User: What surface does this nanobody cover on its target, an SH3 domain-containing protein from Xanthomonadales?

Target: MLRAITGTVTRDVDAEDALPLTLQAGDQVRVGQAHPDWPDYFWCDDGGLCAGWVPRSVLQITGMLGIAKVEYCSNHLSARAGDPVRIMWKGDGFPSIWCENRDGDRGWIPYDALDIPPDQGVETQ

Starting nanobody: QVQLQESGGGLVQAGGSLRLSCAASGSILSNNFMTWYRQAPGKQREWVATMNSGGNTAYASSVEGRFTLSRDNAKNTVYLQMNSLKPEDTAVYYCNLKTPAGMYWGQGTQVTVSS

Structure prediction before any mutation:
């Protein structure tokens, strides 16, 4: 039985992003600069209009070429204070958390805009 | 904490030009990653222009050839040069900074193009 962790959004977030980057394993991207404040993230684009910050852990990088090792989406999720969201993935030191809202939309929400119950040994799968 | 401030909007006759500015404050900011959006009354916000990896620019088809992005890293500012303006360009223009921690928006600057 899978038990999901539900977090609560603590402030309004406006994350409208018309052109997020969506990757499947094996997809190629152009790899740009690392972010100066989050150096494990690289600005990437698909050679067209879609672009976003991609964690180094997602990519096999050679020069300015990256190959996605896993699926990844750079989409950010808009939310209102008080909204419940399902925590789909979070990583230590990551500045945002991959979430799903009640409508089934998925995207990153800033860590500082979420109140997540502490992990107290409940089942999570 | 990043703050963004747009400026340079105003009233202009069709065929005229305006230059919008987006200045960033707060933490260290890469101007390569600022994007312009616009929102006309009663419409959804639409993408206008962005810098992609390596500082190259991309534009929505409705503005390509008329709008040009540039930046001044010393002033931590990105510019949108808007030429050959049309009444259809009337909107509030927003700059946006996409970061690993989230998206930041300015308050917007109104552009009104009269016929």

Expert: It covers a tryptophan-rich patch of strands and loops, together with an adjoining acidic loop. All structures and binding changes here come from a model's assessment of each variant's interface, so they are computed, not measured. Each step is compared with the template, the best design so far.

User: What does T99N in the binder's CDR3 do?

Expert: Predicted binding is far weaker. T99 rests against target W38, and with asparagine the model finds no reliable binding mode. Threonine's branched shape may support the loop in this setting.

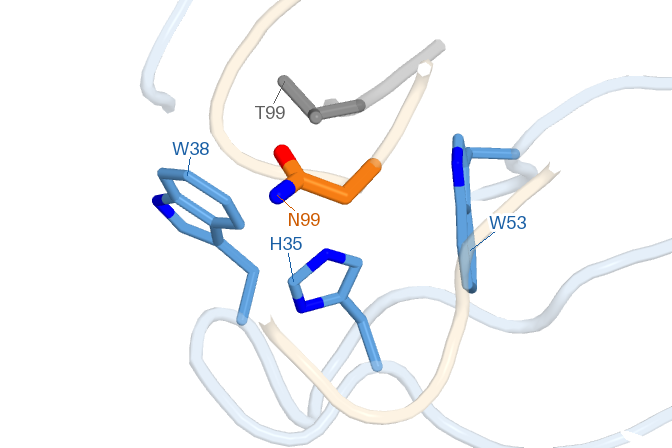
T99N overlaid on the template's pose near target H35, W38 and W53, with the old side chain gray, the new one orange and target residues blue. Each close-up shows one of several predicted models, with close polar atoms joined by dashes; the text goes by what most predictions agree on, which may be fewer bonds.

User: And P100F, next door?

Expert: It scores far below the template. P100 nestles among target H35, W38, Y41 and W53, and its backbone hydrogen-bonds to target S96. The variant cannot be placed confidently, perhaps because phenylalanine overfills this aromatic pocket.

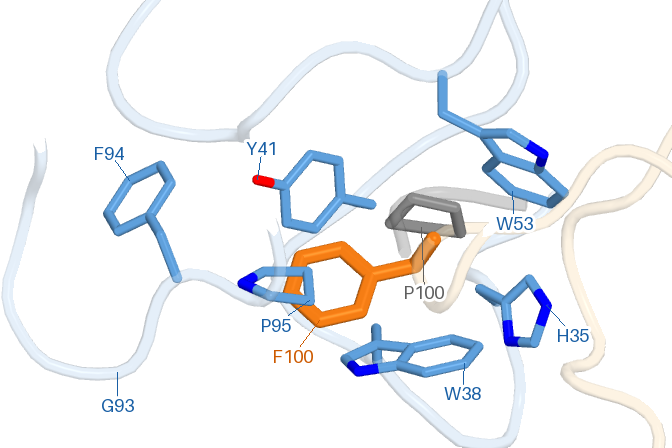
P100F overlaid on the template's pose among target H35, W38, Y41 and W53.

User: What about the smaller P100A, with I28L in CDR1?

Expert: The pair badly underperforms in silico, leaving the pose uncertain. Binder I28 has no consistent target contact, so losing proline is the likelier cause. Alanine offers less packing surface and less backbone restraint.

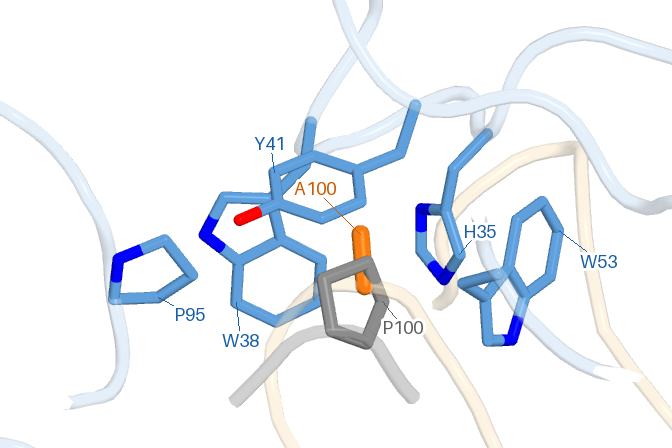
P100A overlaid on the template's pose near target W38, Y41 and W53.

User: How do S53D in CDR2 and K98V in CDR3 fare?

Expert: They come out far behind in the prediction, with no dependable pose. K98 forms a salt bridge with target D17, lies against W43, and hydrogen-bonds with A51 and W53. Valine removes its charge, while S53D puts an acid near target D45. Either could hurt.

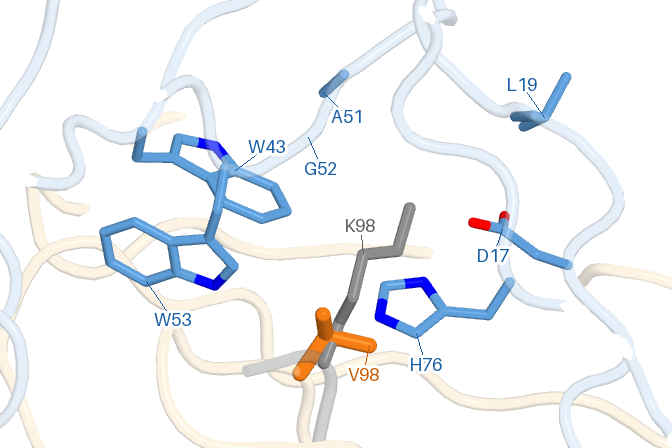
K98V overlaid on the template's pose near target D17, W43, A51 and W53.

User: And F33M, K98F and T99G together?

Expert: They are predicted to diminish binding sharply, and no clear pose emerges. F33 in CDR1 sits against target W43 and W53. That packing, the lysine's salt bridge and the threonine's contact with target W38 are all disturbed, so blame cannot be assigned.

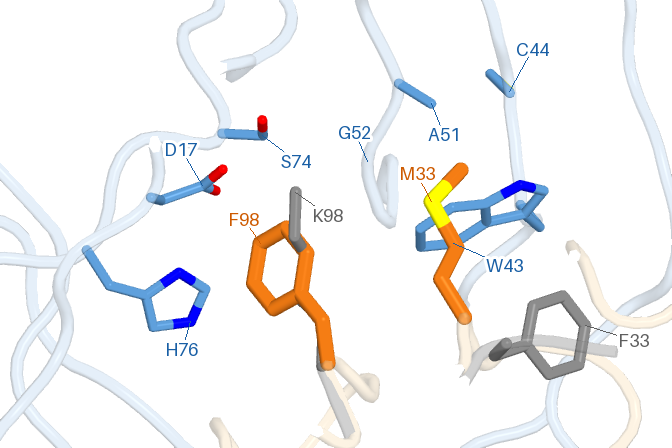
K98F and F33M overlaid on the template's pose near target D17, W43 and H76.

User: What happens with S27F in CDR1?

Expert: It scores about level with the template. Serine grazes target D37, whereas phenylalanine leans on target W38. The added aromatic contact brings no evident benefit, and the substitution is not kept.

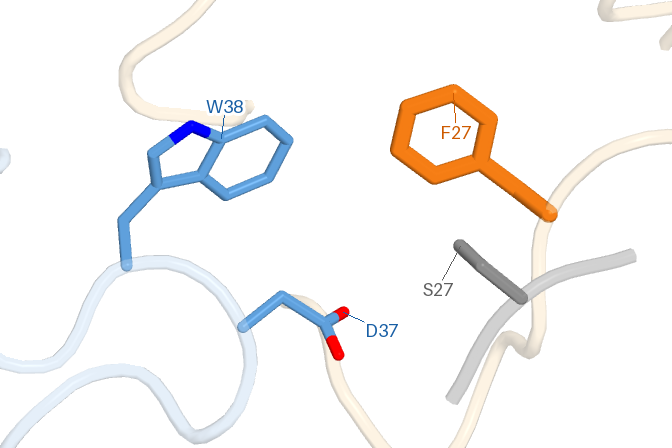
S27F beside target D37 and W38.

User: What about S27Y with T99N and G102A?

Expert: Predicted binding is essentially unchanged, so the starting design remains the template. The pose shifts: Y27 brushes target W38, N99 rests on it, and A102 meets target P110, which glycine only skimmed. Evidently the effect of T99N depends on the surrounding sequence.

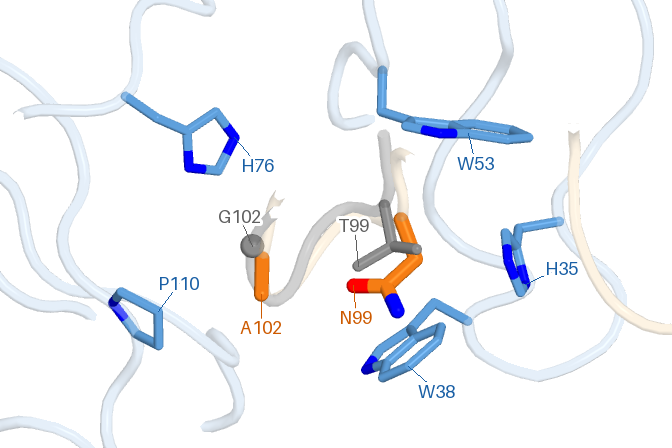
T99N and G102A near target W38, H76 and P110.

User: And T99N with F33P and S53T?

Expert: This combination scores far above the template and replaces it. P33 retains the contacts with target W43 and W53, N99 stays against target W38, and T53 now engages target W43 and W53, where serine hardly reached W43. Hydrogen bonds to target A51 and S96 are lost. Threonine's extra methyl may improve the fit while proline steadies CDR1, but neither is tested alone.

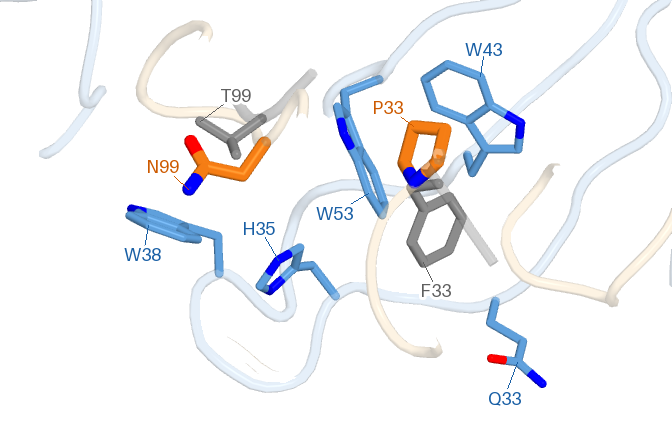
T99N and F33P near target H35, W38, W43 and W53.

User: What does A58I in CDR2 do?

Expert: It comes out ahead in the prediction and is carried forward. Both side chains only graze target L49, and binder Y37 loses a hydrogen bond to the backbone of target E16. A larger hydrophobic group could suit the nearby leucine, but these contacts do not explain the gain.

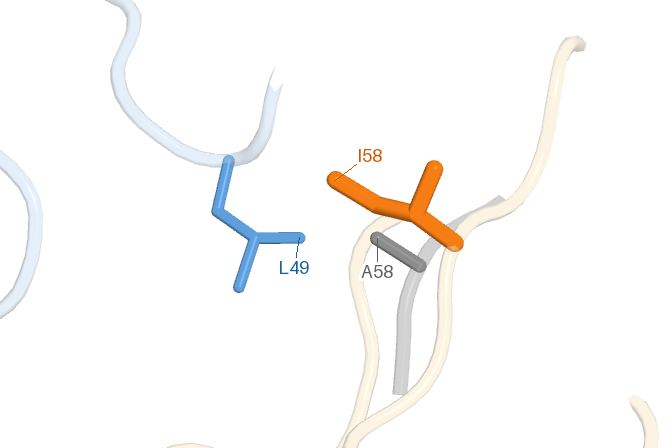
A58I beside target L49.

User: How about N31Y with G102W?

Expert: Predicted binding is stronger, and both join the template. Y31 touches target P36, as asparagine did. W102 spreads across target V13, A15, H76, I109 and P110, a largely nonpolar surface that glycine scarcely reached. Binder Y37 also gains hydrogen bonds to the backbone of target E16 and A18, while binder W47 and M103 lose contact with target L49 and D17, respectively. Burying the tryptophan plausibly drives the gain, though its contribution is not isolated.

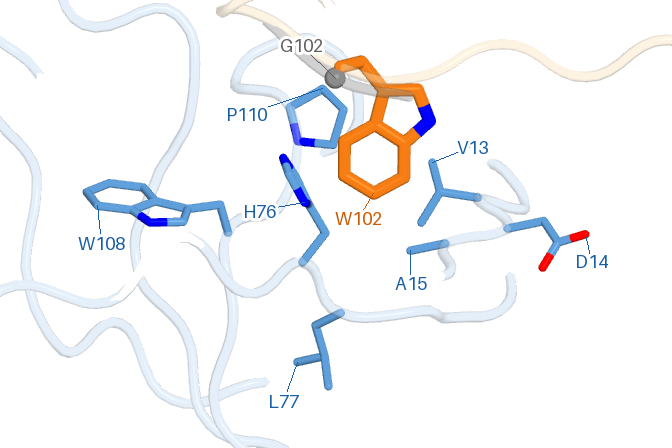
G102W among target V13, A15, H76 and P110.

User: What about M103R, near the acidic loop?

Expert: It scores far below the template. Methionine lies along target A15, E16 and H76. Arginine retains only H76, adding a hydrogen bond there but forming no salt bridge. Hydrogen bonds to target E16, A18 and S96 disappear elsewhere, although binder W102 gains contacts with target W38 and D112. Despite the nearby acids, this position seems to favor nonpolar packing.

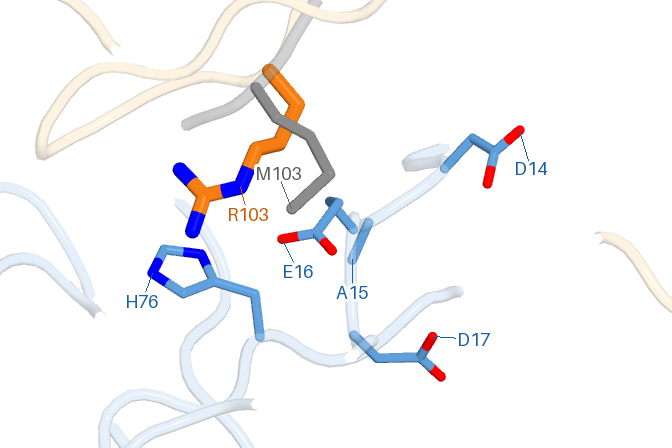
M103R near target A15, E16, D17 and H76.

User: And N52Y with P100N?

Expert: Predicted binding is much weaker, with no trustworthy pose. N52 in CDR2 touches and hydrogen-bonds to target W43, an arrangement tyrosine may be too large to preserve. P100N puts a polar amide where proline filled the aromatic pocket. Both could contribute.

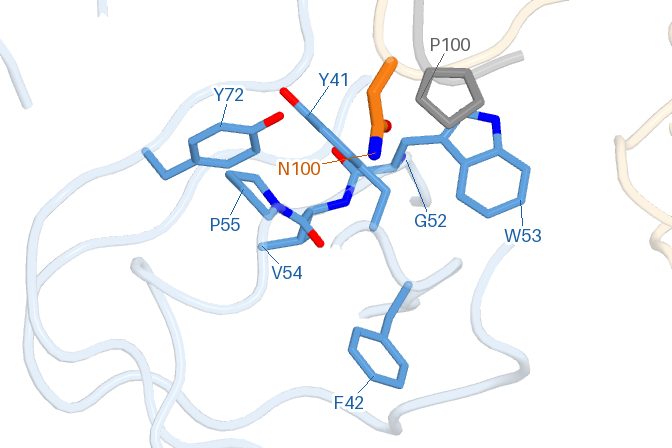
P100N overlaid on the template's pose near target Y41, F42 and W53.

User: What comes of N32T, P33V and P100S?

Expert: They fall far behind in the prediction, and the binder's placement is uncertain. N32 hydrogen-bonds to target H35, which the shorter threonine may not reach. Both prolines also go, probably loosening the loops that meet the target's tryptophans.

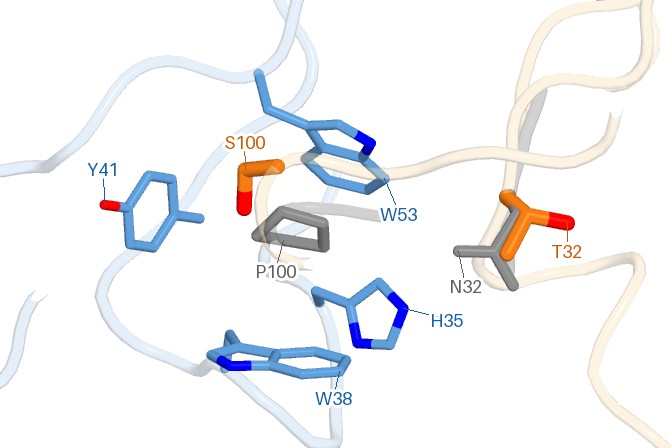
P100S and N32T overlaid on the template's pose near target H35, W38, Y41 and W53.

User: And Y31W with P33L?

Expert: This pair heavily underperforms in silico, without a convincing pose. In the template, Y31 covers target P36 and P33 fits against target W43 and W53. Larger side chains may crowd these sites, or CDR1 may need proline's restraint.

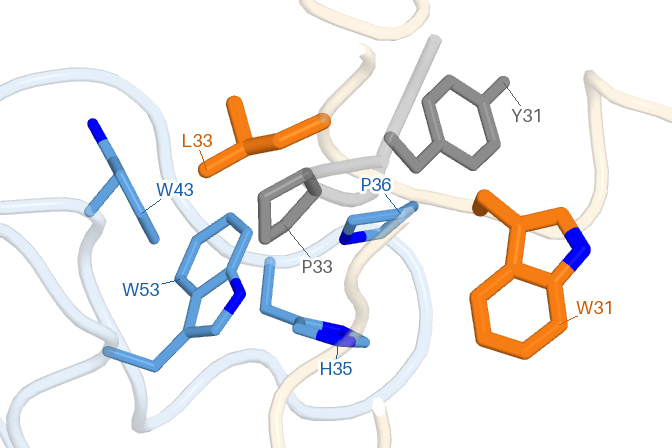
P33L and Y31W near target H35, P36, W43 and W53.

User: How do S30I and N32H compare?

Expert: They score about the same as the template and are not kept. I30, like serine, only skims target Q33. H32 preserves the hydrogen bond to target H35 and adds packing there. Elsewhere, binder R45 gains packing against target E16 while binder W102 loses target I109, so the changes may offset one another.

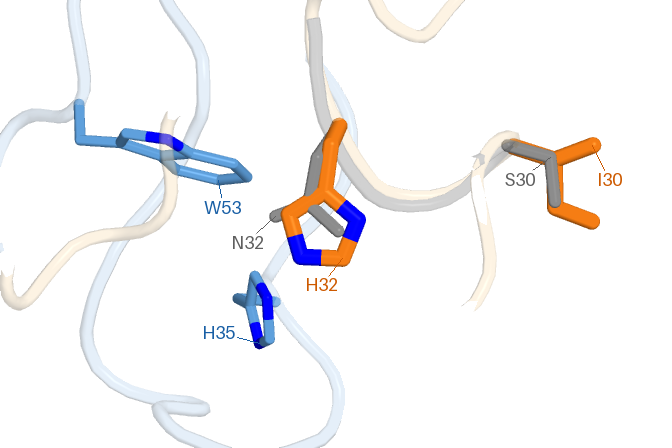
N32H and S30I with target H35 and W53.

User: What about Y31N and P33F, which restore starting residues?

Expert: They are predicted to diminish binding greatly, and no reliable pose remains. In the starting design, these residues reached the same target P36, W43 and W53 that Y31 and P33 now contact. Phenylalanine may no longer fit with binder T53 on those tryptophans, though the lost tyrosine could also matter.

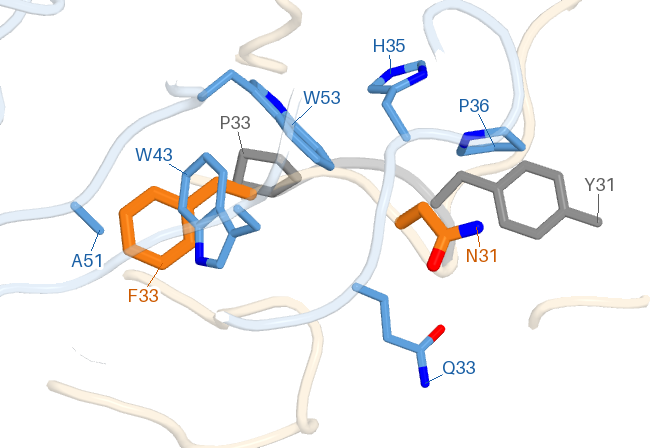
Y31N and P33F near target P36, W43 and W53.

User: Which design is best overall?

Expert: The template carrying N31Y, F33P, S53T, A58I, T99N and G102W. It scores far above the start, and its interface is predicted with confidence.

Final nanobody: QVQLQESGGGLVQAGGSLRLSCAASGSILSYNPMTWYRQAPGKQREWVATMNTGGNTIYASSVEGRFTLSRDNAKNTVYLQMNSLKPEDTAVYYCNLKNPAWMYWGQGTQVTVSS

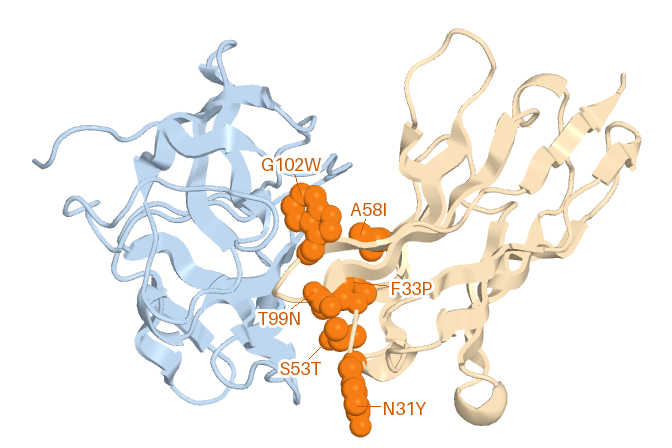
The whole final complex, with the target pale blue, the binder pale orange and side chains that differ from the start as orange spheres.

User: So what does this target want from a binder?

Expert: The predictions favor compact side chains against its aromatic patch. Binder P100 sits among target H35, W38, Y41 and W53, binder P33 and T53 meet target W43 and W53, and binder N99 rests on target W38. Binder N52 hydrogen-bonds to target W43, and either asparagine or histidine at binder position 32 can do so with target H35.

Around that core, they favor larger hydrophobic residues: binder W102 over target V13, A15 and P110, M103 along target A15, E16 and H76, I58 by target L49, and Y31 on target P36. The acidic loop is held by binder R45, salt-bridged to target D14 and E16, and by binder Y37, K98 and W105, which hydrogen-bond to its backbone. Of these, the framework residues are never varied.

The predictions disfavor arginine at binder position 103 and every variant replacing P100. Variants replacing K98, or P33 once installed, also fall far behind, though always alongside other substitutions. Extra bulk at binder positions 27 and 30 brings no evident gain, and T99N is favored only in combination with other changes.